Engineer: Which surface of the target does the binder cover?

Analyst: A patch of ZapA, a cell division protein from Alphaproteobacteria, formed by strands near the N-terminus, the start of a helix and adjoining loops. All structures and outcomes here are computed predictions, with nothing measured at the bench.

Engineer: The target sequence is MKKKNTTKLPYSITTSTLTKINFLFELSEDTKSPISVHQLLDLILSYINKETKITKLSNGDIIQSLAMALAVRMKMVVADEKLVEKIVIDCVSKAINAAKKAEVNSHISGNS

The starting nanobody is EVQLVESGGGLVQAGGSLRLSCVASGIDVDELKAAWYRQPPGNERDWVATIDGGGTVYADSVKGRFTVSRDNAKNTLYLQMNSLEPEDTATYYCWDLDDDIWGQGTLVTVSS

Numbering runs sequentially along each chain, with no antibody scheme. Each design is compared with the working design, the best so far.

Does T50I give the target a stronger partner? The binder's Thr50, in CDR2, rests on target Ile35.

Analyst: Yes, a stronger one is predicted, and it becomes the working design. Ile50 reaches target Leu9 and Pro10 as well as Ile35, and binder Trp47 gains a hydrogen bond to target Ser12. Isoleucine probably suits this greasy cluster better than polar threonine.

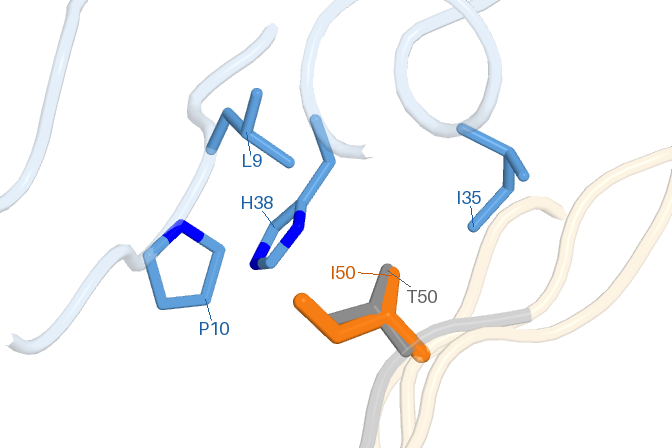
T50I near target Leu9, Pro10, Ile35 and His38, with the old side chain gray, the new one orange and target residues blue. Only one of the repeated predictions is pictured each time, with dashes for its possible hydrogen bonds; some don't hold up in repeat predictions, and the text doesn't count them.

Engineer: What does D30S/I50T/L97F do to the strength of the complex? Asp30 in CDR1 has no steady contact, Ile50 sits in that cluster, and Leu97 in CDR3 lies against target Lys8, their backbones hydrogen bonded.

Analyst: It greatly weakens the predicted complex. No reliable binding arrangement emerges, and these edits can't be separated here.

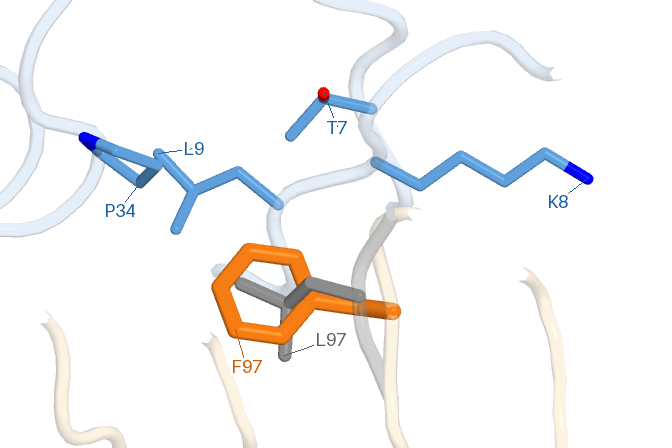
L97F laid onto the earlier design's pose, near target Thr7, Lys8, Leu9 and Pro34.

Engineer: Would D52E/V57A/L97F help or hurt? Besides Leu97, it changes two CDR2 residues. Asp52 touches target Pro34 and Ile35 and hydrogen bonds to Ser33 and the Ile35 backbone. Val57 meets target Ile35, His38 and Gln39.

Analyst: Hurt badly, by prediction. The binder's placement becomes uncertain, perhaps because several anchors change together.

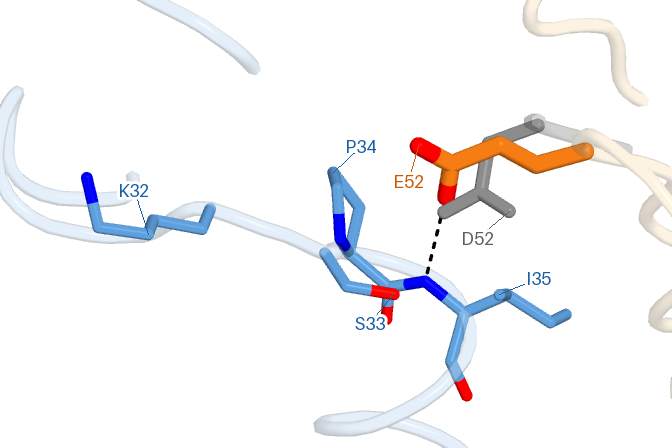
D52E near target Ser33, Pro34 and Ile35.

Engineer: Suppose someone swapped in G55Q, where CDR2's Gly55 grazes target Ile35. Is that an upgrade?

Analyst: No, a predicted downgrade. Gln55 leans on Ile35, but binder Asp52 loses its bond to that residue's backbone. A side chain here may distort the turn.

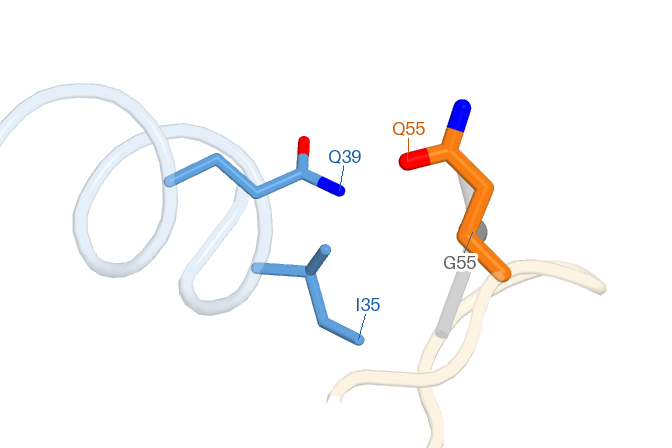
G55Q near target Ile35 and Gln39.

Engineer: Does L97F alone make a stronger partner, given Leu97's packing and backbone bond with target Lys8?

Analyst: No, a far weaker one is predicted. Phe97 touches target Thr7 and Pro34 but loses both Lys8 contacts. The ring probably pries the backbones apart, which could also account for both combinations containing it.

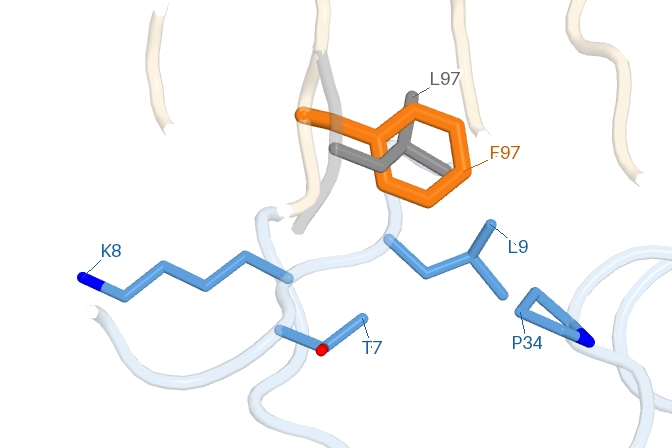
L97F near target Thr7, Lys8, Leu9 and Pro34.

Engineer: How does D99H affect the complex? Asp99, in CDR3, only brushes target Asn5.

Analyst: Predicted strength hardly changes, so the working design stays. The His99 backbone hydrogen bonds to Asn5, but a bond at this exposed edge may be worth little.

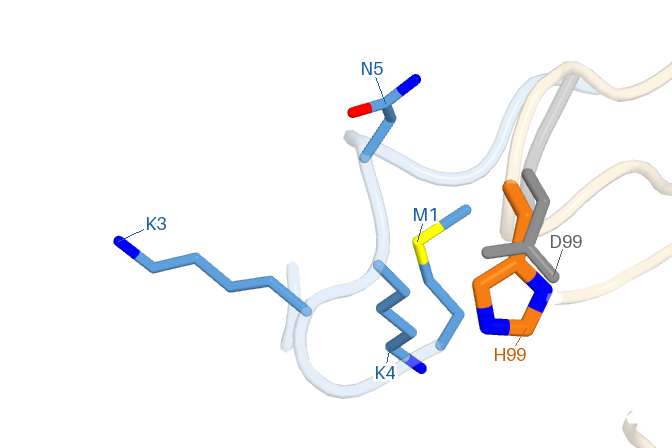
D99H near target Lys3, Lys4 and Asn5.

Engineer: Would G54V help or hurt? Gly54, in CDR2, makes no lasting target contact.

Analyst: It is predicted to help, and joins T50I in the working design. Val54 settles against target Ser33, and binder Asp52 now packs there too. Valine likely covers unused surface and steadies that neighbor.

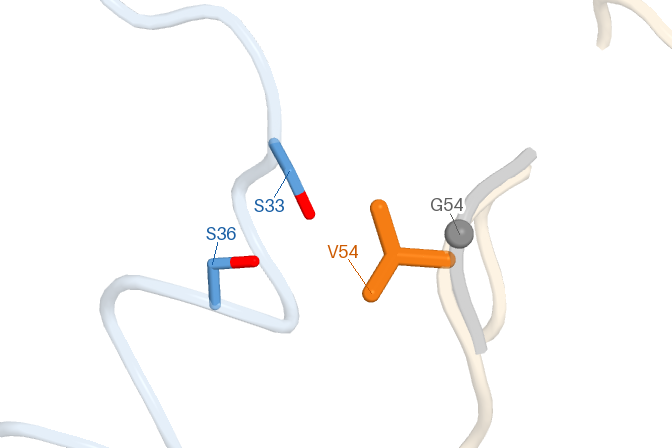
G54V near target Ser33 and Ser36.

Engineer: Would T56E be an upgrade? Thr56, in CDR2, skims target Ile35 and Gln39.

Analyst: More of a wash in predicted binding, so it isn't kept. Glu56 skims the same residues, and its charge apparently finds no partner.

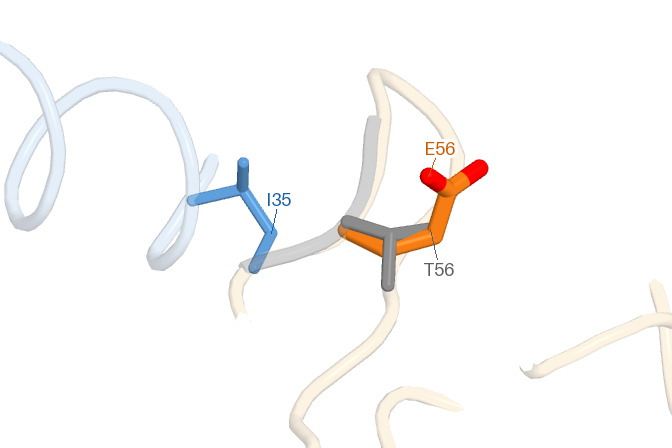
T56E near target Ile35.

Engineer: Does L97V give a stronger partner? Leu97 now rests on target Lys8 and Pro34, with its backbone bond intact.

Analyst: No, a much weaker one in the prediction. Val97 keeps the bond but loses both packing contacts, and binder Trp95 leaves target Pro10. A new bond from binder Lys33 to the target's Lys32 backbone doesn't compensate. Valine seems too short for the space.

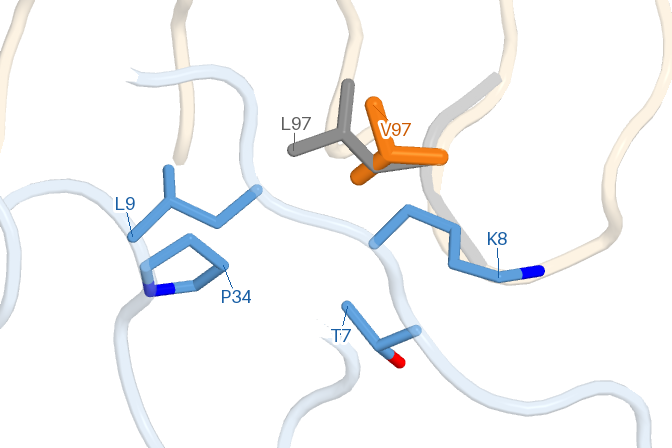
L97V near target Thr7, Lys8, Leu9 and Pro34.

Engineer: What does G55S do to the complex? Gly55 still has only a glancing contact with target Ile35.

Analyst: It sharply weakens modelled binding. Ser55 touches Ile35 and binder Glu44 reaches target Asn105, but binder Ile50 leaves Ile35. Binder Asp52 loses its Ser33 packing and its Ile35 backbone bond. Both replacements break that bond, suggesting the turn needs glycine's backbone freedom.

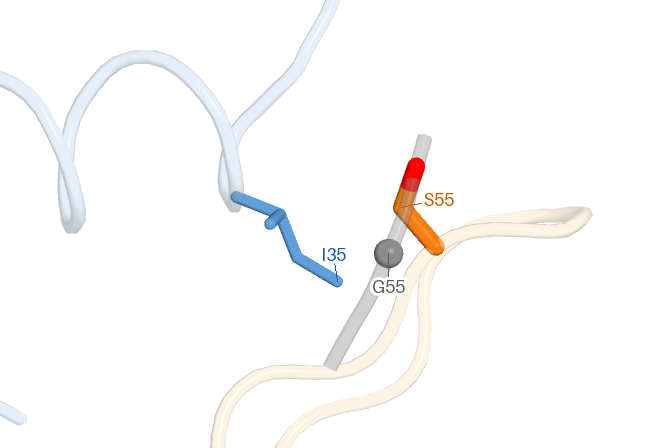
G55S near target Ile35.

Engineer: Would D52Y/V57S/L97S help or hurt? Asp52 holds target Ser33 through Ile35, Val57 rests on the helix, and Leu97 meets target Lys8 and Pro34.

Analyst: Hurt severely, as modelled, leaving no dependable pose. Tyrosine may crowd the site while the serines give up nonpolar packing, but their shares are unknown.

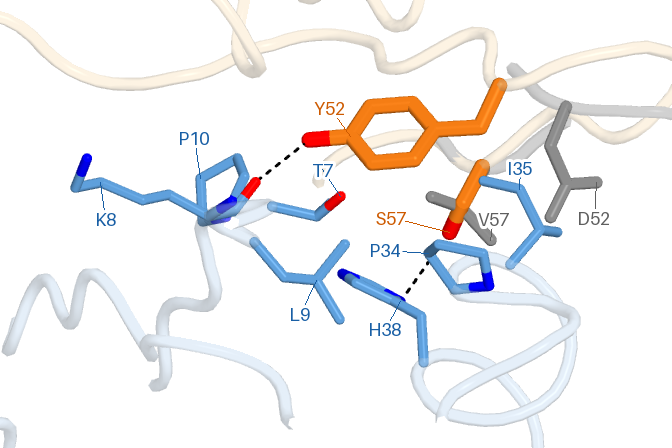
D52Y and V57S near target Lys8, Pro34, Ile35 and His38.

Engineer: Is I51V/L97E/D99A an upgrade? Ile51 in CDR2 grazes target Ile35, Asp99 grazes target Lys3, and Leu97 has its Lys8 and Pro34 contacts.

Analyst: No, a large predicted downgrade, with no convincing placement. Charge at position 97 is a plausible cause, though it isn't isolated.

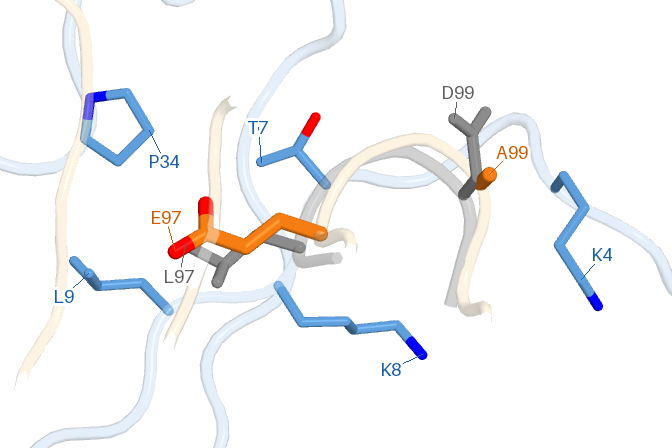
L97E and D99A near target Lys4, Thr7, Lys8 and Pro34.

Engineer: Does V57L make a stronger partner? Val57 sits against target Ile35, His38 and Gln39.

Analyst: No, predicted binding is far weaker. Leu57 keeps Ile35 and His38 but loses Gln39. Binder Trp47, Ile50 and Trp95 also lose contacts with target Ser12, Leu9 and Pro10, respectively. The longer side chain may lever the binder off the strand.

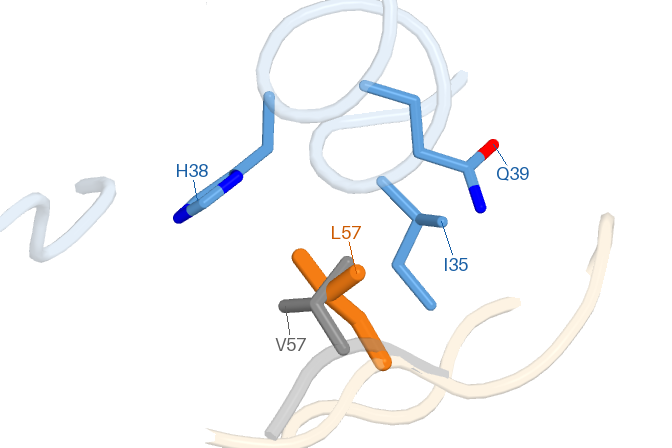
V57L near target Ile35, His38 and Gln39.

Engineer: What does I50T alone do to the complex? Ile50 spans target Leu9, Pro10 and Ile35.

Analyst: It weakens the modelled interaction. Thr50 keeps only Ile35, and binder Trp47 loses its bond to target Ser12. That mirrors T50I, supporting a nonpolar bridge between strand and helix.

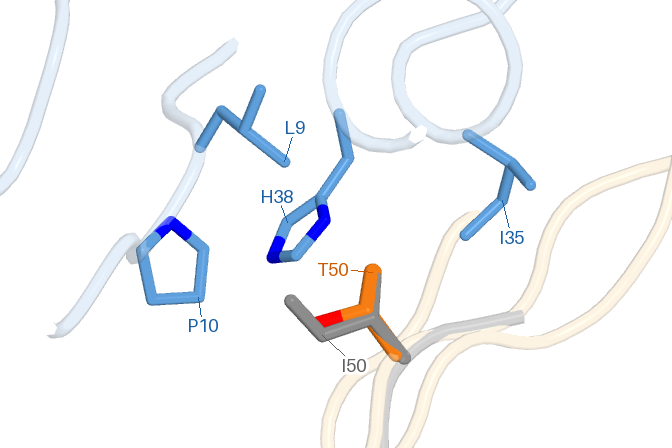
I50T near target Leu9, Pro10, Ile35 and His38.

Engineer: Would D99G/D100E/I101R in CDR3 help or hurt? Asp99 and Asp100 lightly touch target Lys3 and Lys8, respectively, and Ile101 has no steady contact.

Analyst: The prediction is that it helps, so all three enter the working design. None of the new residues holds a steady contact, while binder Trp95 stops packing on target Pro10, and binder Leu97 on target Lys8. The contacts don't explain the gain, and no single edit can be credited.

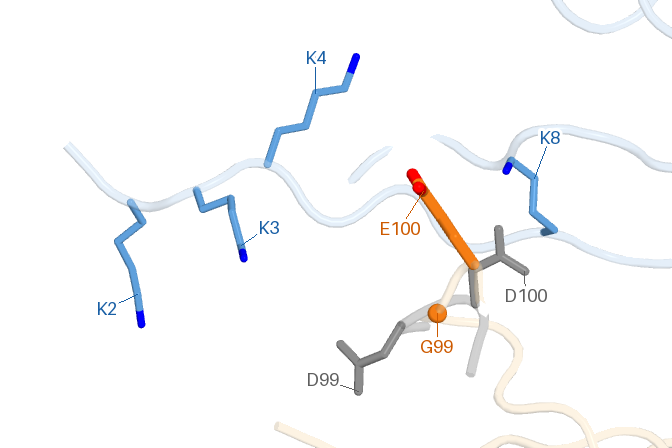
D100E and D99G near target Lys2, Lys3, Lys4 and Lys8.

Engineer: Suppose we swap in L97R. Leu97 retains its backbone bond to target Lys8 and packs against Pro34. Is that an upgrade?

Analyst: No, a steep predicted downgrade, with no trustworthy pose. A long, charged side chain probably fits poorly in a space suited to leucine, especially beside a lysine.

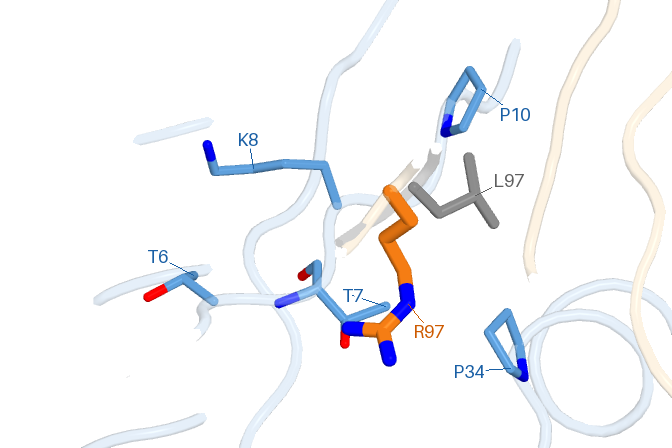
L97R laid onto the earlier design's pose, near target Thr7, Lys8, Pro10 and Pro34.

Engineer: Does K33R/V57M/D98S give a stronger partner? Lys33 in CDR1 touches target Pro34, Val57 meets target Ile35, His38 and Gln39, and Asp98 in CDR3 hydrogen bonds to target Thr7.

Analyst: No, a far weaker one is predicted. Those contacts survive, Arg33 adds packing and a bond to Thr7, and the Ser98 backbone bonds to target Asn5. Yet binder Ile50 leaves target Leu9, as with V57L. Extra length at position 57 may be responsible, but the three edits aren't separated.

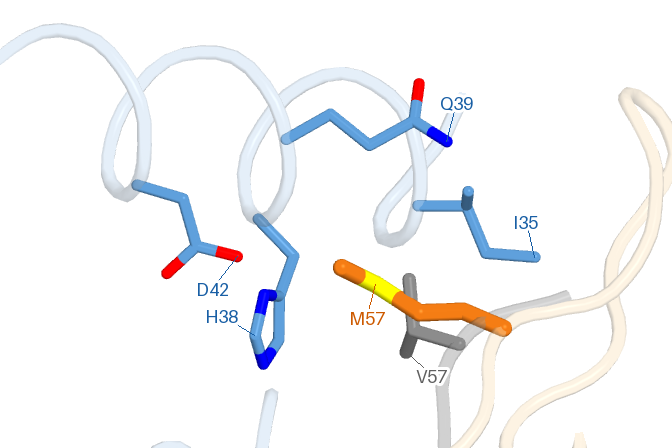
V57M near target Ile35, His38, Gln39 and Asp42.

Engineer: Which design comes out best overall?

Analyst: The one carrying T50I/G54V/D99G/D100E/I101R. Its modelled interface is confident, and its predicted binding is far better than the start's.

Its sequence is EVQLVESGGGLVQAGGSLRLSCVASGIDVDELKAAWYRQPPGNERDWVAIIDGVGTVYADSVKGRFTVSRDNAKNTLYLQMNSLEPEDTATYYCWDLDGERWGQGTLVTVSS

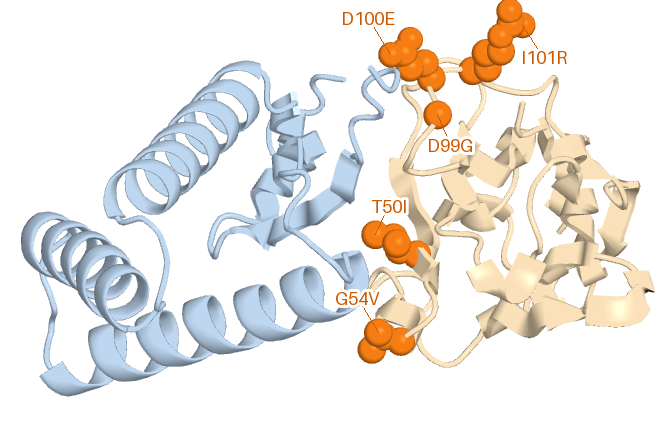
The whole final complex, target pale blue and binder pale orange, with side chains that differ from the start as orange spheres.

Engineer: What does this target want from a binder?

Analyst: The predictions favor well-fitted nonpolar side chains: Ile50 bridging target Leu9, Pro10 and Ile35, Val54 against target Ser33, and Val57 on the helix. Leu97 appears especially sensitive, pairing its backbone with target Lys8 while touching Pro34.

They also favor keeping Gly55 and, by inference, Asp52's hydrogen bonds to target Ser33 and Ile35. Binder Trp47 and Trp95 provide aromatic packing and Asp46 forms a salt bridge with target Lys20, though none of these three was varied. Positions 56 and 99 to 101 look tolerant.

The predictions disfavor aromatic, shorter or charged replacements for Leu97, longer side chains at 57, threonine at 50, and added contacts that come at the expense of the central ones.